# Side-chain substitutions in a nanobody directed at a TM1367-like cyclophilin domain

The target is a cyclophilin TM1367-like domain-containing protein from Hyphomicrobiales, possibly a single domain of it: MKLILNMAGRDTCAIEIWEDRYPAVAEALRKILPVTSIAQHGKIVGDLLYFCLPVVMPNEKPQTLTEICKERRAAKGTAGGSVCFYGPRQQICIYYGDDVSPEPFELSYCGEIIEGATEMELAAVKTWTSPGVPLTLRLA

The starting binder is a 113-residue nanobody (VHH): EVQLVESGGGVVQPGGSLRLSCVASRITVSSSIMAWYRQTPGNQRDWLATITFSGILRYADSVKGRFTVSRDNAKNTVYLQMNSLRPEDTALYYCRDKYTGYWGQGTLVTVSS

Here is the predicted structure of the unmutated complex.
């Protein structure tokens, strides 16, 4: 499942959701896309951009953030570029770099950035001091 | 345009210490998010440490307890204090302003007997 993330009117990155591994997340997303939300920076969590979605479901195949970062570093050489669903707060969490706080939270590691990772990083970090950036998520 | 100039690299014995400096211009380090990275040939740059404008300090697991990031706002300078150095710490060390994405030129650290 390929998605386009637009931040502040600019197509910023492309995301793949692994629907064969995370069918419940993929199904929930199809029901609501295209969707508009507001980007927020994770700040004390580190290299995190997140936004809420009108999706109410538990985490699918939950993993701790520490486990997700370890798995991604082993596979890709970096923790950056992971896309997670966080059911408890109805959020998509995008970890765009390696500076990630070890948190006890569990998330669904359901996808990754496949294009525009650098553009996403620069856009995301600016939301720390300029919060409330409008975004849209749509099927490619 | 932002300029970041790293210095303090050199050759050191295992178990030794070095302090790296990153002098910034055209940005104010106390108002930005500053980070240290390192790179070995053929590999991506590895994140090591972050210091935020609010003074939050963060470290990669591989260096936690051995490396300390700090800044001197009067000198517009960020430091990386590296202790208990190991041969695997041999790399080119970069500072980065995460707000602008600009990198320094790097300073070489070699840890060998």

The site combines a helical surface of the target, carrying Glu121, Val125, Lys126, Trp128 and Thr129, with loops that include Ile44, Asp47, Asp98 and Asp99. The nanobody approaches with its three CDR loops and framework residue Trp47. Numbering is sequential along each chain rather than by an antibody scheme. All structures and binding effects described here are computed, and none is measured.

## Round 1. Position 96

Owing to tyrosine in place of Arg96, the complex is predicted to weaken greatly. This CDR3 arginine forms a salt bridge with the target's Glu121, which a neutral ring cannot reproduce. The variant has no reliable binding pose, suggesting that the charge pair helps anchor the nanobody.

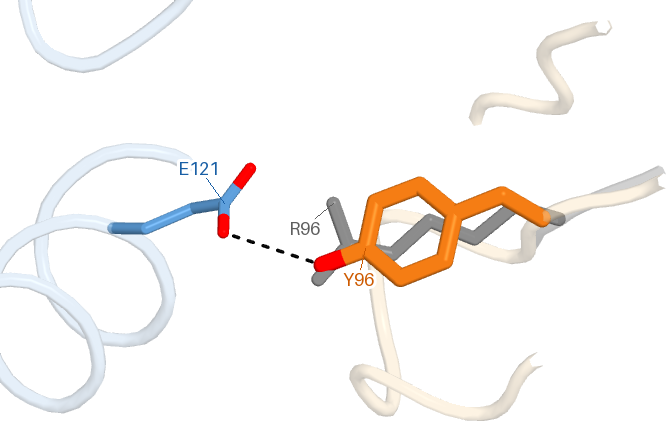
Tyrosine in place of Arg96 near target Glu121, with the old side chain gray, the new one orange and target residues blue. Throughout, dashed lines are the polar contacts of just the one model drawn; the text follows the consensus of the predictions, so the two can differ.

## Round 2. Positions 33, 50 and 96

With serine in place of Ile33 and tyrosine in place of both Thr50 and Arg96, predicted affinity falls far below the best design so far. The original residues respectively pack against the target's Trp128, hydrogen-bond to Asp99 and pair with Glu121. No dependable pose emerges. Losing Arg96 could suffice, so the other substitutions cannot be judged.

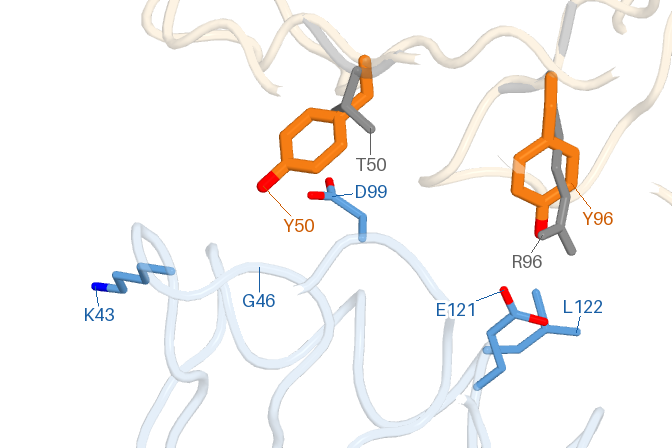
Tyrosines at 50 and 96, overlaid on the earlier pose, near target Asp99 and Glu121.

## Round 3. Positions 53, 96 and 99

Given valine in place of Phe53, isoleucine in place of Arg96 and tryptophan in place of Tyr99, affinity will probably drop sharply. In the starting design, Phe53 lies against the target's Trp128 and Thr129, while Tyr99 packs against Val125 and hydrogen-bonds to Thr129. The variant's placement is uncertain, and the missing charge opposite Glu121 is again a plausible cause.

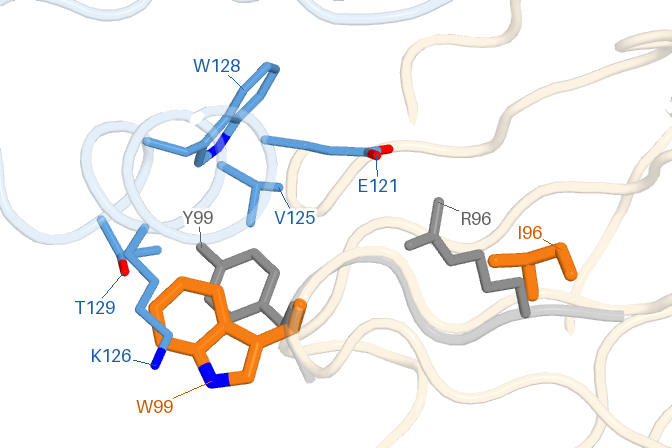
Trp99 and Ile96 near target Glu121, Val125 and Thr129.

## Round 4. Position 53

With isoleucine in place of Phe53, the modelled complex stays about as strong as before. This CDR2 position keeps its contact with the target's Trp128 but loses Thr129, while the binder's Tyr99 gains packing against Lys126. An aromatic ring appears dispensable here. The starting design is retained.

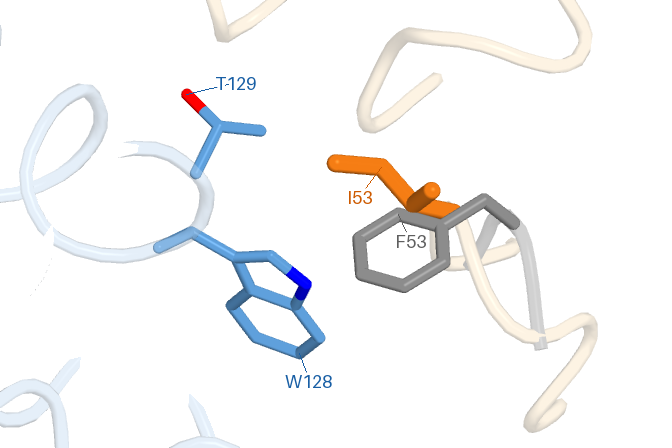
Isoleucine in place of Phe53 beside target Trp128 and Thr129.

## Round 5. Position 98

For arginine in place of Lys98, predicted affinity improves over the best design so far. Lysine at this CDR3 position pairs with the target's Asp47, whereas arginine engages Glu121 as well. Its longer reach and broad guanidinium group probably suit the gap between these carboxylates. Elsewhere, the binder's Arg58 gains a hydrogen bond to Ser101, and Thr50 loses its bond to Asp99. Arg98 is carried forward.

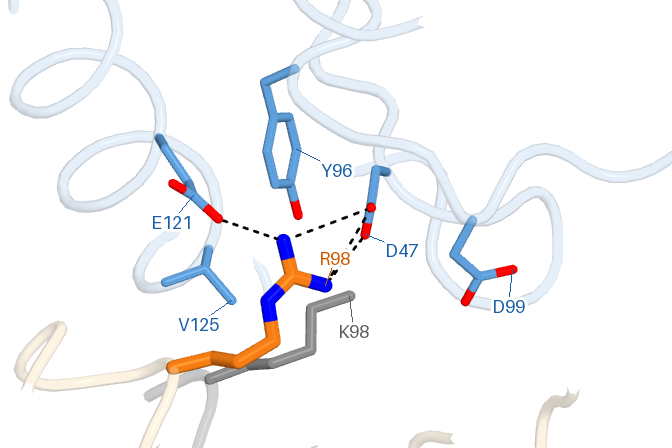
Arginine in place of Lys98 near target Asp47 and Glu121.

## Round 6. Positions 33, 53 and 101

With valine in place of Ile33, isoleucine in place of Phe53 and alanine in place of Gly101, affinity is expected to decrease steeply. No credible pose is found. Ile33 and Phe53 both rest on the target's Trp128, and trimming them together may remove too much packing. Gly101 only grazes the target's Leu122, but alanine could restrict the CDR3 backbone. These explanations cannot be separated.

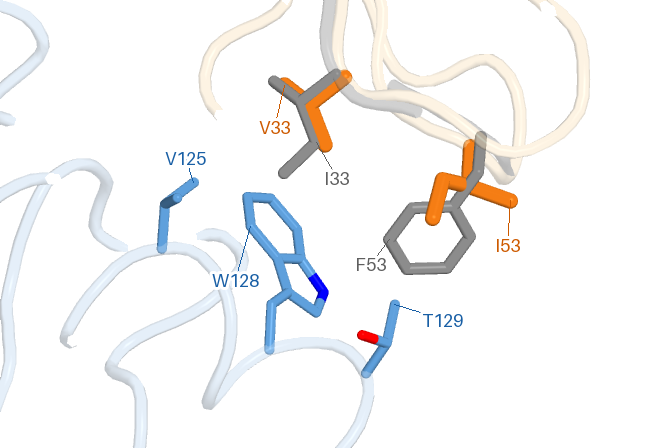
Ile53 and Val33, overlaid on the earlier pose, near target Val125, Trp128 and Thr129.

## Round 7. Positions 33, 53 and 98

Owing to glutamine in place of Ile33, valine in place of Phe53 and tryptophan in place of Arg98, the predicted complex weakens severely and lacks a well-defined pose. Tryptophan cannot form salt bridges with the target's Asp47 and Glu121, and the other substitutions put a polar group and a smaller side chain beside Trp128. Any of these may contribute.

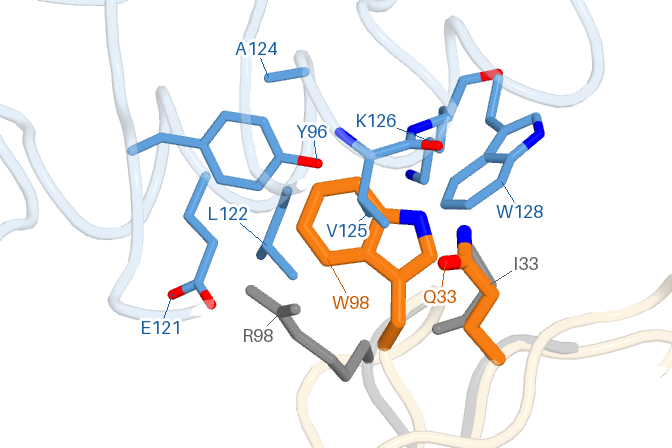
Trp98 and Gln33, overlaid on the earlier pose, near target Glu121, Val125 and Trp128.

## Round 8. Position 58

For lysine in place of Arg58, computed affinity diminishes relative to the best design so far. Like arginine, lysine at this CDR2 position packs and forms a salt bridge with the target's Asp99, and hydrogen-bonds to Ser101 and the Ile44 backbone. The binder's Ile56 even gains packing against Ile44. The contacts therefore do not explain the loss, although a guanidinium group may serve these partners with better geometry.

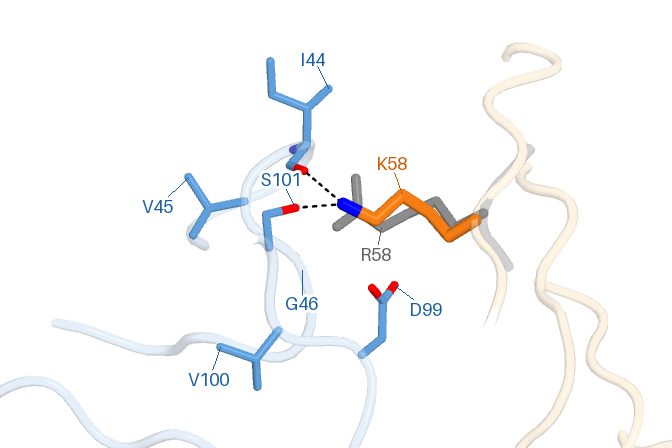
Lysine in place of Arg58 among target Ile44, Asp99 and Ser101.

## Round 9. Positions 56, 96 and 98

Given threonine in place of both Ile56 and Arg96, and lysine in place of Arg98, affinity will probably fall by a wide margin. Neither threonine holds a stable contact, and Lys98 pairs with the target's Asp47 and Asp99, leaving Glu121 without its salt bridges. The pose shifts, with the binder's Ser52-containing options untested at this stage and Thr52 losing Trp128, while Phe53 loses Thr129. This is consistent with Glu121 helping to orient the binder.

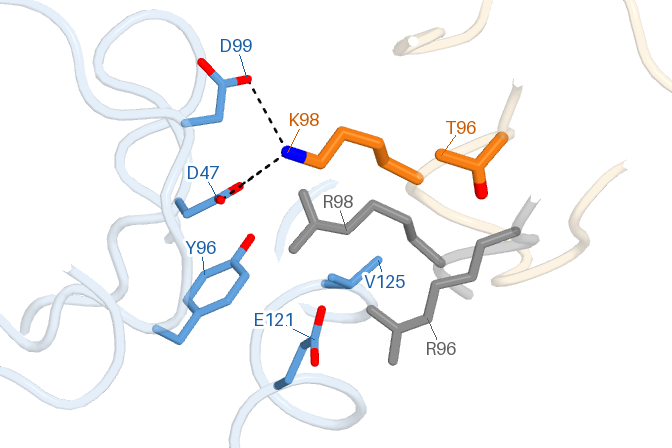
Lys98 and Thr96 near target Asp47, Asp99 and Glu121.

## Round 10. Positions 53, 96 and 99

With tyrosine in place of Phe53, isoleucine in place of Arg96 and tryptophan in place of Tyr99, the complex is predicted to become much weaker, with no trustworthy pose. The aromatic substitutions alter side chains that contact the target's Thr129, and isoleucine removes a salt bridge to Glu121. The presence of Arg98 does not rescue this combination.

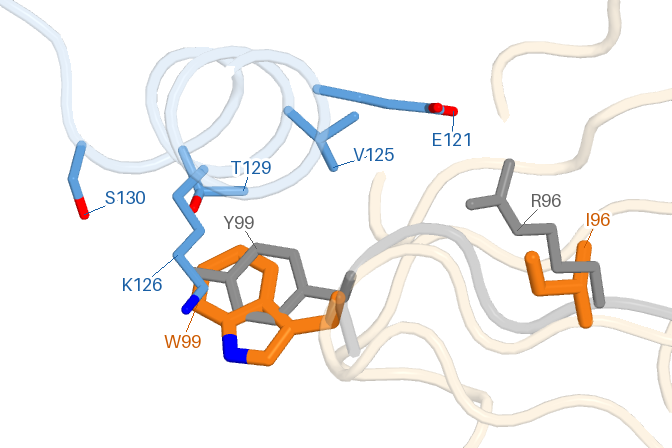
Trp99 and Ile96 near target Glu121, Lys126 and Thr129.

## Round 11. Position 53

For leucine in place of Phe53, predicted affinity is essentially retained. Leucine covers the target's Trp128 and Thr129 as phenylalanine does, again suggesting that hydrophobic bulk is sufficient. The binder's Thr50 regains its hydrogen bond to Asp99, while Arg58 loses its bond to Ser101. Phe53 stays.

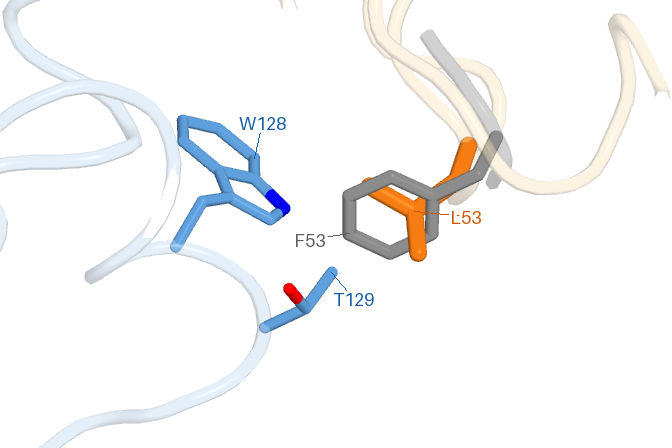
Leucine in place of Phe53 beside target Trp128 and Thr129.

## Round 12. Position 58

With valine in place of Arg58, affinity is expected to decrease drastically, and the nanobody cannot be placed with confidence. Short and nonpolar, valine offers neither charge for the target's Asp99 nor side-chain hydrogen bonds for Ser101 and the Ile44 backbone. This probably explains why it fares worse than lysine.

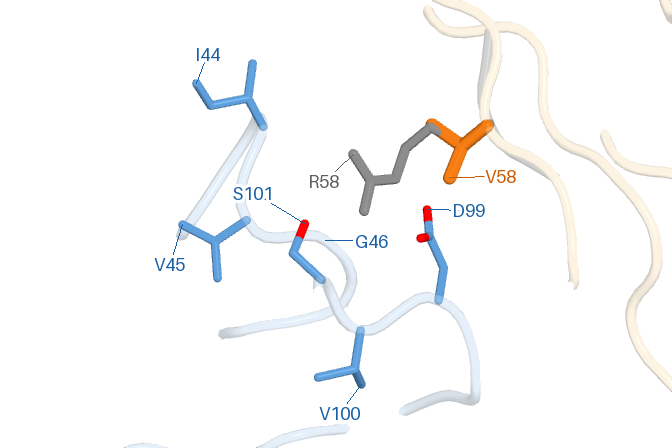
Valine in place of Arg58, overlaid on the earlier pose, near target Ile44, Asp99 and Ser101.

## Round 13. Positions 33, 53 and 58

Owing to leucine in place of Ile33, valine in place of Phe53 and phenylalanine in place of Arg58, the modelled complex weakens greatly and has no reliable pose. Phenylalanine supplies bulk but none of arginine's polar bonding to the target loops. That loss may be enough, although altered packing on the target's Trp128 could contribute.

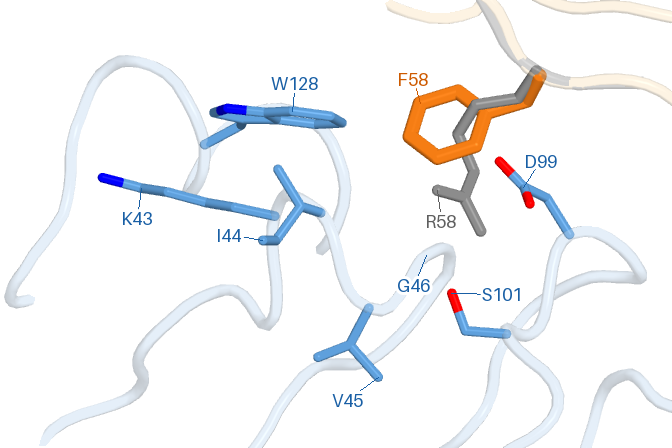
Phenylalanine in place of Arg58, overlaid on the earlier pose, near target Ile44, Asp99 and Ser101.

## Round 14. Position 99

For leucine in place of Tyr99, predicted affinity rises above the best design so far. The tyrosine's hydrogen bond to the target's Thr129 gives way to packing against Val125, Lys126 and Thr129. A compact aliphatic side chain seems to fit the nonpolar parts of this helical surface better. The binder's Gln44 also gains a hydrogen bond to the backbone of target Lys76. Leu99 is carried forward.

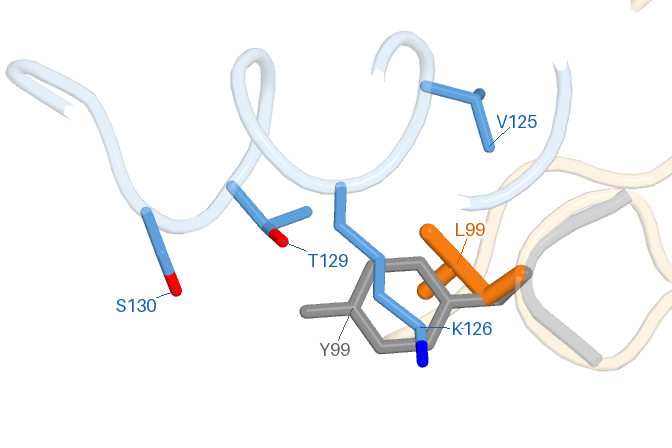
Leucine in place of Tyr99 near target Val125, Lys126 and Thr129.

## Round 15. Position 56

Given leucine in place of Ile56, affinity will probably stay much the same. Isoleucine at this CDR2 position only brushes the target's Ile44 and Trp128, whereas leucine packs against both. The closer contact brings no clear predicted benefit, and Ile56 is kept.

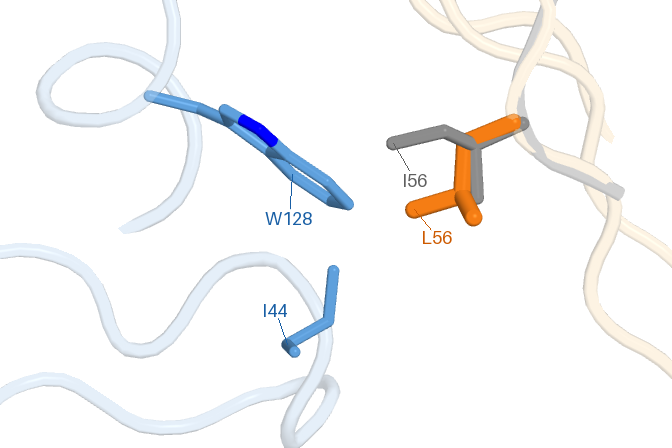
Leucine in place of Ile56 near target Ile44 and Trp128.

## Round 16. Positions 33, 52 and 54

Owing to valine in place of Ile33, serine in place of Thr52 and aspartate in place of Ser54, the complex is predicted to strengthen. Val33 in CDR1 keeps the target's Trp128 and adds Val125, and Ser52 still lies against Trp128. Asp54 hydrogen-bonds to Trp128, where serine has no lasting contact. The binder's Ile56 now packs against Lys43, Ile44 and Trp128, while Gln44 loses its bond to Lys76.

Smaller neighbors may let the binder settle around the tryptophan, but no single substitution can be credited. All three are kept, and they show that Val33 alone need not cause the loss predicted in round 6.

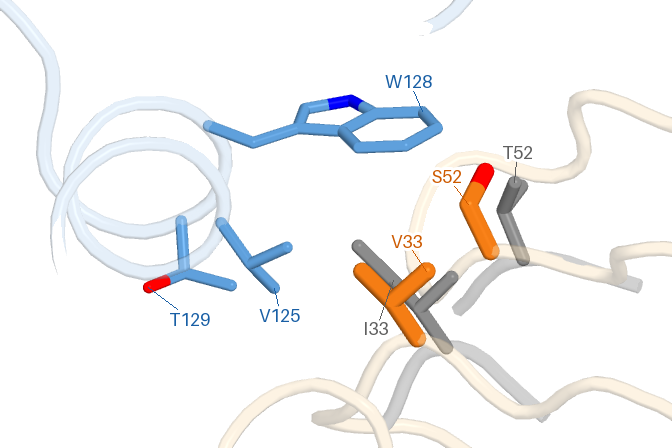
Val33 and Ser52 near target Val125, Trp128 and Thr129.

## The resulting design

The best design overall carries Val33, Ser52, Asp54, Arg98 and Leu99. Its interface is modelled with confidence, and it is predicted to bind far better than the starting nanobody.

Its sequence is: EVQLVESGGGVVQPGGSLRLSCVASRITVSSSVMAWYRQTPGNQRDWLATISFDGILRYADSVKGRFTVSRDNAKNTVYLQMNSLRPEDTALYYCRDRLTGYWGQGTLVTVSS

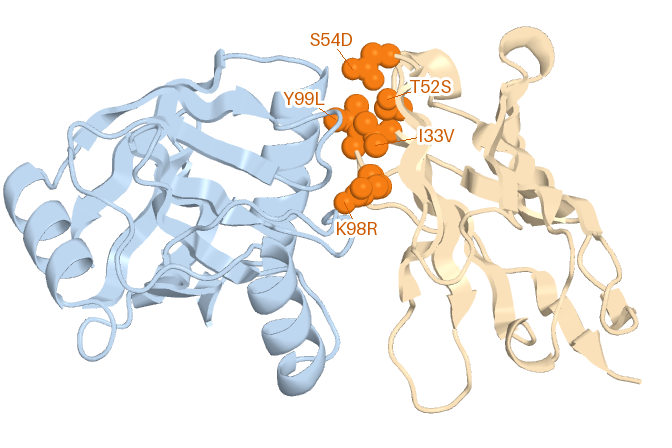
The whole final complex, with the target pale blue, the binder pale orange and side chains that differ from the start as orange spheres.

## What the target wants from a binder

The predictions favor arginines facing the target's acidic residues: binder position 58 for Asp99 and the adjoining loops, 96 for Glu121, and 98 for Asp47 and Glu121 together. Lysine is a poorer choice at 58 and 98. Uncharged residues are best avoided at all three, since every variant containing one fares far worse, although only 58 and 96 are tested this way in isolation.

On the helical surface, the predictions favor leucine over tyrosine at binder position 99, against the target's Val125, Lys126 and Thr129. Target Trp128 is best enclosed by the binder's Val33, Ser52, Phe53 and Ile56, with Asp54 as a hydrogen-bond partner, though the evidence for 33, 52 and 54 applies only to the combination. Position 53 accepts phenylalanine, leucine or isoleucine, and 56 accepts isoleucine or leucine, so these hydrophobic positions allow more freedom than the charged ones.